# Fitting a minibinder to the helical surface of a DUF2059 protein

How do you cover a broad, greasy surface while accommodating the charges along its edges? That is the problem posed by this site on the DUF2059 domain-containing protein from Parasphingopyxis, where leucine, isoleucine, methionine and phenylalanine side chains lie among aspartates and glutamates. All structures and binding effects described here are computed predictions, and none has been measured.

Target sequence: MLGFAAPAVAQTQATPAPATAAPIDPDRLEAARDLVDIVIPADRREAMVLGMLEPTVQNMEQALLTSPQFAGIIESNPQARQIVLDFLTIERQQSRELLLANLPGLVEATARAYARRFSEREMEDIAEFFETRSGQAYLDGASTVMADPDIAIWQRQMMTESMTRAQTDIAELMRQLAALEGSGSTPQQPRGSVNSYLDAMRGGSEPECVSGDADCAQMDEGTPE

Starting binder: FFFFFNLKEYVDSLSDEEKRELYREFKYVKKKREEQEKNNGKIDSSKFTKKELQLLIVLILFS

Here is the predicted structure of the unmutated complex.
């Protein structure tokens, strides 16, 4: 979303797995790894990645909590604010822990995506830019840009619209689910249906090659997140 | 955030039996909430798993 310094790590999309990721030229992959080390240096990597994500999460949470729809809900459910705050605290902690634990995988996935998109020459030129004073200023300022009040205003507008649509959609969904309960029966329930939904909302399939041992030389073509 | 946007699309992909199980889980969470309000006058979030809190929030915000 934010150009070359901010890959899609700040925005998670539920994208279907591609049939197969294209093979990657080893020389392009090496150049891509070098570029990632310039853009997201290992000694600052955790702080930079969190700095890109946390302002967006905080803005969305605040937009939810201050929305007119939520104010109306609090009037009829005075405990709603604290329940939502407790959930958001849990989500934030778990998402942070999961992201940090999987940061090496994100770095490698980013390098592979760069290697598919850019030539060696383009990546060398991009790396040269990010080594300039302006390139470094861009990287150092990325979290401040994500925290800008104008971005927060846009995110508040999006939250209000999203809440309106969700209220209608979920109300209809609940009626449809209730109607199905009354219409049918089966001798056996599918296992894990609710748990599968909740687990899918947190993540997706894991690639086969998660250990990082020598057998990972057979590159895992697993599903991107 | 994506939880609320993806719920309808996710449910549309479920079989009828999986939808019935999802509804039973919503009813369980609703009953648990009502019992806590009756017994304690308050809902204690620590008594819910994270998964149960997600369903509770859907019920509170959108039902």
């Amino acid at each position: 979303m934010l150009g070359f310094a901010a890959p899609a790590v700040a925005q998670t999309q539920a994208t279907p797995a591609p049939a197969t990721a294209a093979p990657i030229d080893p020389d392009r992959l090496e150049a891509a790894r070098d570029l990632v080390d310039i853009v997201i240096p290992a000694d600052r990597r955790e702080a930079m990645v969190l700095g890109m994500l946390e302002p967006t999460v905080q803005n969305m949470e605040q937009a939810l909590l201050t929305s007119p729809q939520f104010a109306g809900i609090i009037e009829s459910n005075p405990q709603a604010r604290q329940i939502v705050l407790d959930f958001l605290t849990i989500e934030r902690q778990q998402s942070r822990e999961l992201l940090l634990a999987n940061l090496p995988g994100l770095v490698e996935a980013t390098a592979r995506a760069y290697a598919r998109r850019f030539s060696e020459r383009e990546m060398e030129d991009i790396a040269e830019f990010f080594e300039t004073r302006s390139g470094q200023a861009y990287l150092d300022g990325a979290s401040t840009v994500m925290a800008d009040p104008d971005i927060a205003i846009w995110q508040r507008q999006m939250m209000t619209e999203s809440m309106t649509r969700a209220q209608t959609d979920i109300a209809e969904l609940m009626r449809q689910l209730a109607a199905l309960e009354g219409s049918g029966s089966t001798p056996q329930q599918p296992r894990g249906s609710v748990n599968s939904y909740l687990d899918a909302m947190r993540g997706g399939s894991e690639p086969e090659c998660v250990s990082g041992d020598a057998d990972c030389a057979q590159m895992d073509e697993g599903t991107p997140e | 955030f994506f939880f609320f946007f993806n719920l309808k699309e996710y449910v549309d992909s479920l079989s009828d039996e999986e939808k019935r199980e999802l509804y039973r889980e919503f009813k369980y969470v609703k009953k648990k909430r009502e019992e806590q309000e009756k017994n304690n006058g308050k809902i204690d979030s620590s008594k819910f798993t994270k998964k149960e809190l997600q369903l509770l929030i859907v019920l509170i915000l959108f039902s």

The 63-residue binder has three helices and opens with five phenylalanines. Each design is compared with the parent sequence, meaning the best one so far.

## 1. Y10I + K50R

Y10I + K50R outperforms the starting binder in silico and becomes the parent sequence. Position 10, in helix 1, has no stable target contact with either side chain. In helix 3, Arg50 keeps the salt bridge to target Glu91, but gives up lysine's contacts with target Phe87 and Ile90 and its hydrogen bond to Gln94.

The binder also resettles, bringing its Phe2 against target Phe87, Leu88 and Met159. That hydrophobic burial may explain the gain, though neither mutation can be credited alone.

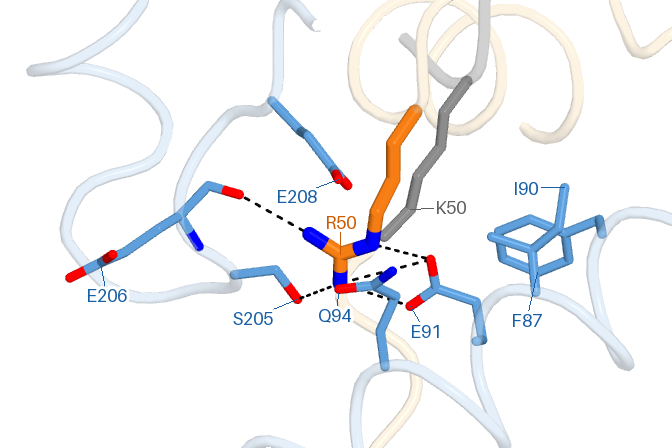
K50R near target Phe87, Ile90, Glu91 and Gln94, with the old side chain gray, the new one orange and target residues blue. The close-ups each come from a single predicted structure, whose polar contacts are dashed; the text counts only contacts that most of the models share.

## 2. K19E + F62V

This pair underperforms the parent sequence by a wide margin in silico. Lys19, in helix 2, lies across target Leu177 and Leu180, whereas the shorter glutamate only grazes Leu177. At the end of helix 3, Phe62 spans target Met163, Ala166, Gln167 and Ile170; valine keeps only Ile170 and moves toward Ala171 and Met174. Both mutations remove nonpolar surface, and binder Phe2 loses its new contacts, so several causes are plausible.

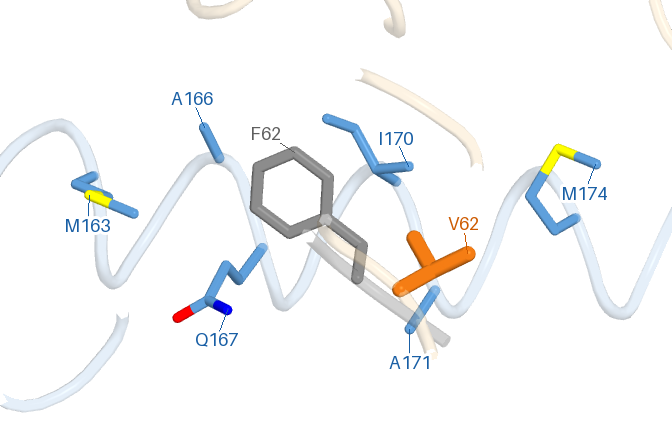
F62V among target Met163, Ala166, Gln167, Ile170, Ala171 and Met174.

## 3. F5Y + Y28V

In silico, F5Y + Y28V underperforms badly. Phe5, in helix 1, nestles among target Met159, Ser162, Met163 and Ala166, but tyrosine finds no lasting contact. Its hydroxyl may be hard to bury in this mostly nonpolar patch. Val28 also drops the tyrosine's contact with target Met219, and binder Phe2 is again dislodged.

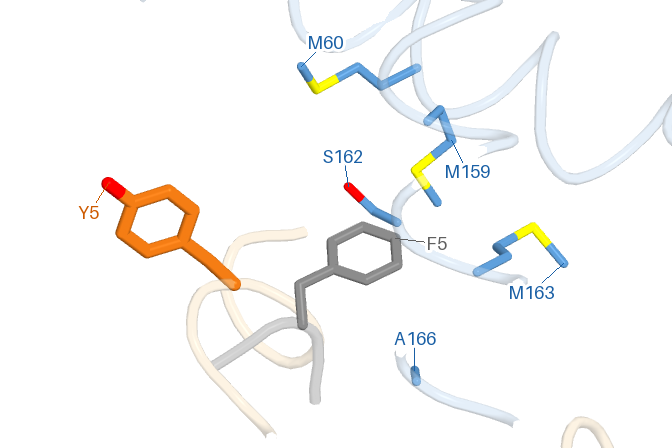
F5Y beside target Met159, Ser162, Met163 and Ala166.

## 4. F2Y + E25D

With F2Y + E25D, the binder heavily underperforms in silico. Tyr2 leaves the patch formed by target Phe87, Leu88 and Met159 and merely brushes Met201, perhaps because the hydroxyl lacks a partner in that patch. In helix 2, shortening Glu25 to aspartate costs the contact with target Tyr197. Binder Phe1 picks up target Leu88 and Met159, apparently without making up the difference.

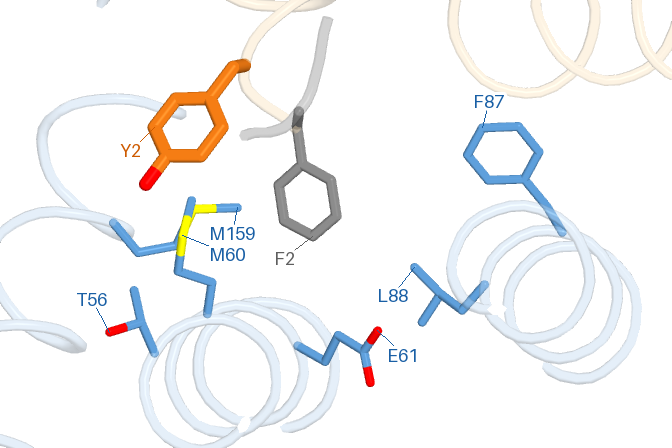
F2Y with target Met60, Phe87, Leu88 and Met159.

## 5. S45T + I57V

S45T + I57V performs about as well as the parent sequence in silico and is not kept. Thr45, in the loop before helix 3, preserves serine's hydrogen bond to target Asp86 and adds contact with Ile83. Val57 retains target Phe87 but loses Ile83 and Val84. One mutation adds a carbon and the other removes one, so their effects may cancel, or both may be small.

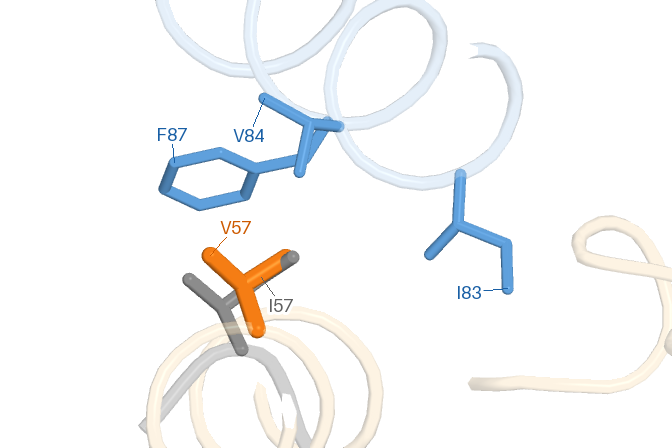
I57V facing target Ile83, Val84 and Phe87.

## 6. E18Q + L22V

The design carrying E18Q + L22V outperforms the parent sequence in silico and replaces it. Both positions are in helix 2. Glu18 has no consistent target contact, while Gln18 rests against target Tyr197, possibly because a neutral amide is easier to shield from water than a carboxylate. Position 22 only skims target Leu177, before and after.

With a small repositioning, binder Lys8 gains target Glu172 and Leu173, and binder Ile60 gains target Ala80. Either mutation could be responsible.

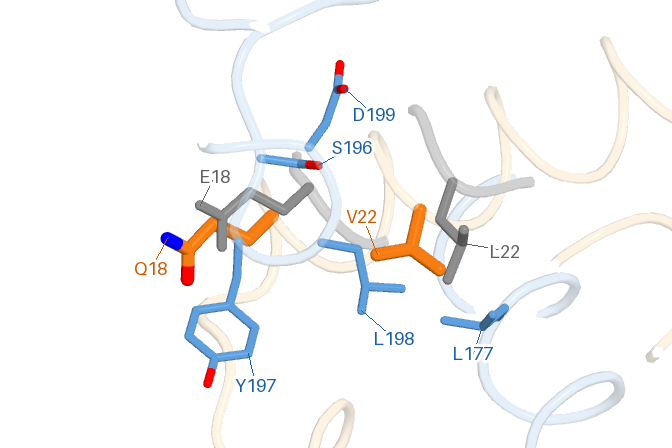
L22V and E18Q near target Leu177 and Tyr197.

## 7. E25S + K51F

The in silico result for E25S + K51F is essentially a tie, so the parent sequence stays. Both original residues touch the target only lightly. Ser25 now meets target Pro190, and Phe51, in helix 3, meets Pro190, Asn195 and Leu198. These partners lie in a loop-rich stretch of the target, where flexibility may limit the value of extra contacts.

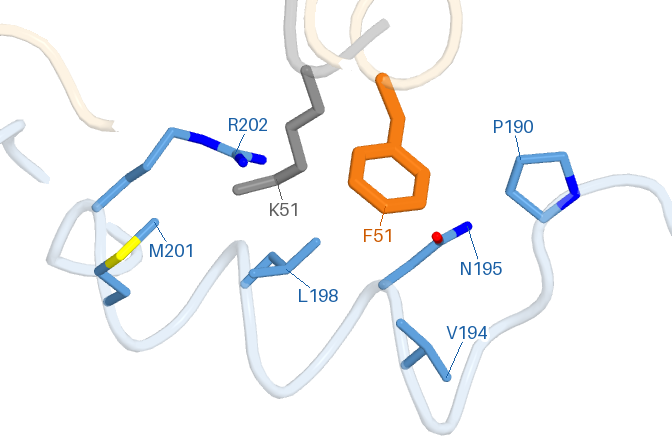
K51F near target Pro190, Asn195, Leu198 and Arg202.

## 8. F3S + I57V

F3S + I57V also comes out level in silico and is set aside. Phe3 only grazes target Phe87, and serine is similarly peripheral, near Leu198 and Arg202. Val57 holds target Val84 and Phe87 while releasing Ile83. With two neutral results, valine looks tolerable at position 57, and the ring at position 3 seems dispensable.

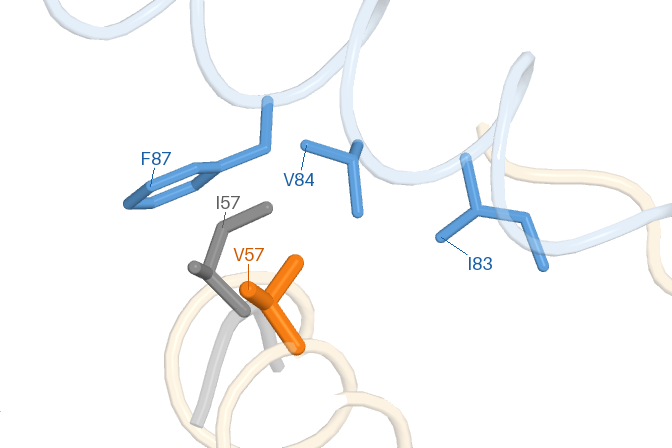
I57V alongside target Ile83, Val84 and Phe87.

## 9. F3S + Q54F

Paired with Q54F, F3S underperforms the parent sequence in silico. Ser3 now touches target Met201. Gln54, in helix 3, sits loosely by target Phe87 and Glu91, and phenylalanine makes firmer contact with Phe87. Binder Phe2 loses target Leu64 and binder Phe4 loses target Met163, but both losses also occur in design 8. Suspicion therefore falls on Q54F, although its new contact does not explain the decline.

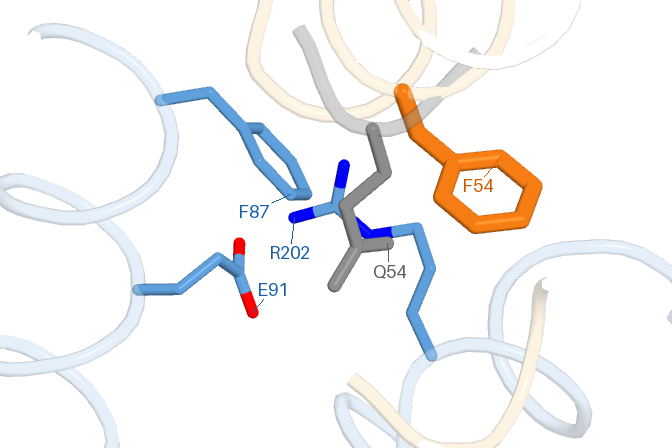
Q54F beside target Phe87, Glu91 and Arg202.

## 10. Q18E + R50K

Restoring two starting residues with Q18E + R50K gives a design that underperforms sharply in silico. Glu18 loses target Tyr197. Lys50 reproduces arginine's interactions in the parent sequence, which now include contact with target Ile90, the Glu91 salt bridge and a hydrogen bond to Gln94. This points toward position 18, without isolating it. Binder Phe4, Lys8 and Ile57 also shed hydrophobic contacts as the complex adjusts.

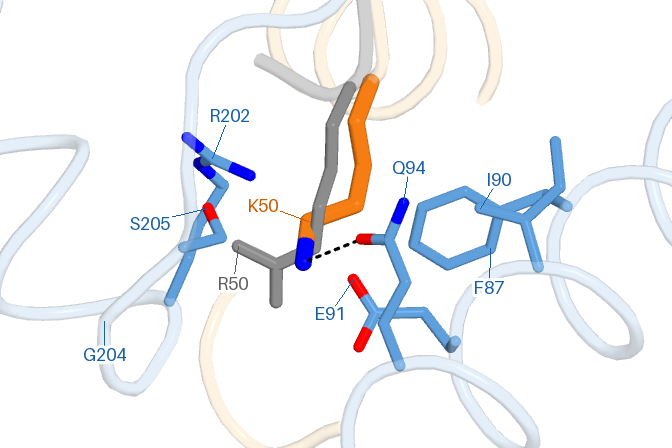
R50K near target Ile90, Glu91 and Gln94.

## 11. R20K + R33P

R20K + R33P underperforms in silico. Lys20 lies against target Leu180 as arginine does, and position 33 has no persistent target contact either way. Yet the binder adopts a different binding arrangement. Proline lacks a backbone NH and may disrupt helix 2, an indirect explanation that the contacts cannot confirm.

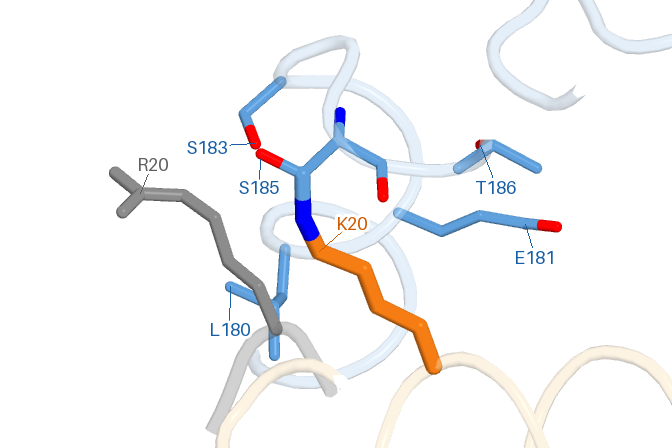
R20K near target Leu180 and Glu181, with the old binder superimposed on the new pose.

## 12. F5G + F48M

Here the in silico outcome is severe underperformance. No reliable bound arrangement emerges, so the new contacts are unknown. Glycine removes the ring that covers target Met159, Ser162, Met163 and Ala166, and may also loosen helix 1. Loop residue Phe48 has no regular target contact, making F5G the likelier cause, though Phe48 could support the binder's fold.

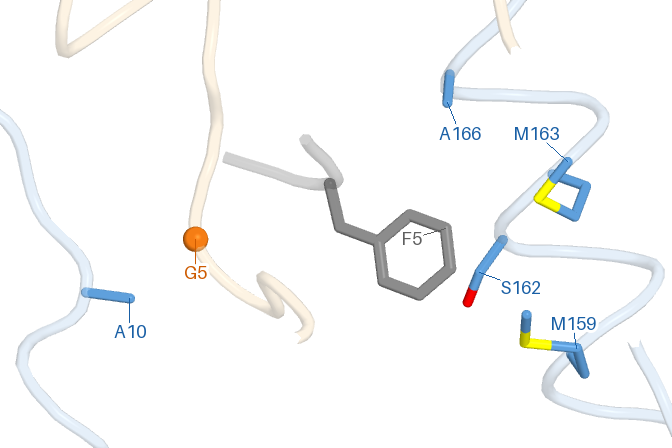
F5G by target Met159, Ser162, Met163 and Ala166, with the variant overlaid on the earlier design's pose.

## 13. K8E + R20Q

K8E + R20Q underperforms the parent sequence substantially in silico. Lys8, in helix 1, lies along target Asp169, Glu172 and Leu173. Glutamate keeps only Asp169 and places like charges close together, which probably causes repulsion. Gln20 retains target Leu180 and adds a hydrogen bond to Ser185. Meanwhile, binder Phe2 and Phe5 both lose hydrophobic partners.

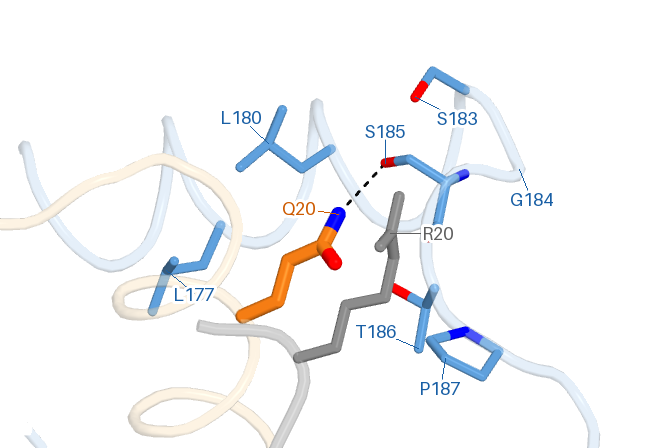
R20Q near target Leu177, Leu180 and Ser185.

## 14. R20W + V22M

A large in silico drop follows R20W + V22M, which underperforms the parent sequence. Trp20 still contacts just target Leu180, while Met22 reaches Leu173 in place of valine's faint contact with Leu177. The extra bulk in helix 2 may nudge the binder out of register, since its distant Phe2 loses target Leu64, Leu88 and Met159.

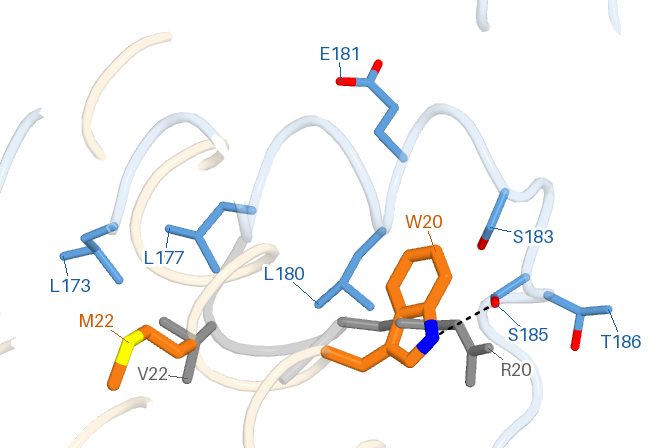
R20W and V22M with target Leu173, Leu177 and Leu180.

## 15. L7M + L56M

The double methionine design underperforms markedly in silico. In helix 1, Met7 exchanges leucine's contact with target Leu173 for Ile170 and Tyr197. In helix 3, Met56 engages target Ile83 more fully than leucine does. Binder Phe2 again loses target Leu64, Leu88 and Met159, which may outweigh these local gains.

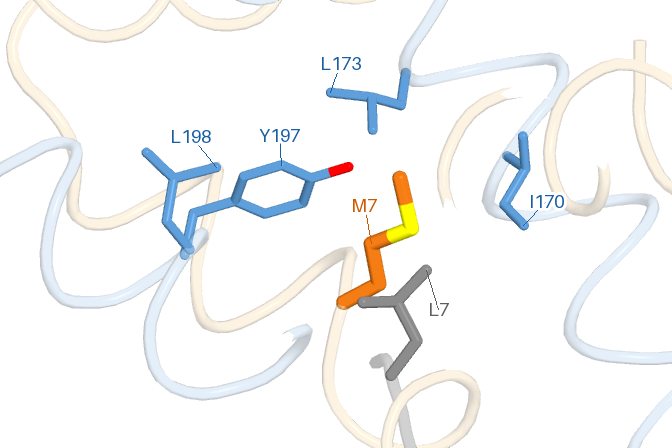
L7M among target Ile170, Leu173, Tyr197 and Leu198.

## The resulting binder

Design 6 is the overall best, carrying Y10I + E18Q + L22V + K50R. It outperforms the starting binder in silico, and its interface is predicted with confidence.

Final binder: FFFFFNLKEIVDSLSDEQKREVYREFKYVKKKREEQEKNNGKIDSSKFTRKELQLLIVLILFS

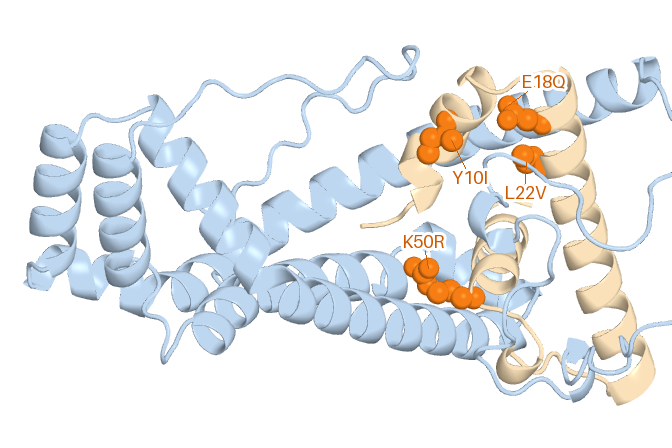
The final complex, with the target pale blue, the binder pale orange and side chains that differ from the start shown as orange spheres.

## What this target wants

The predictions favor nonpolar aromatic rings at three binder positions: Phe2 against target Leu64, Leu88 and Met159; Phe5 against Met159, Ser162, Met163 and Ala166; and Phe62 against Met163 through Ile170. Every design in which position 2 loses target Met159 fares much worse. Helix 3 extends the hydrophobic face, with isoleucine or valine at position 57 meeting target Phe87.

At the edges, the models favor a positive residue at binder position 8 beside target Asp169 and Glu172, and another at position 50 for target Glu91, with arginine in the best design. They also favor neutral Gln18 by target Tyr197, long Lys19 over target Leu177 and Leu180, and a small hydroxyl side chain at position 45 for target Asp86.

Because mutations come in pairs, individual preferences remain inferences. Still, the predictions argue against tyrosine at binder positions 2 and 5, shrinking Phe5 or Phe62, glutamate at 8, 18 or 19, and proline in helix 2. Added bulk at 7, 20, 22, 54 or 56 also accompanies worse results, so check what any new contact costs elsewhere in the interface.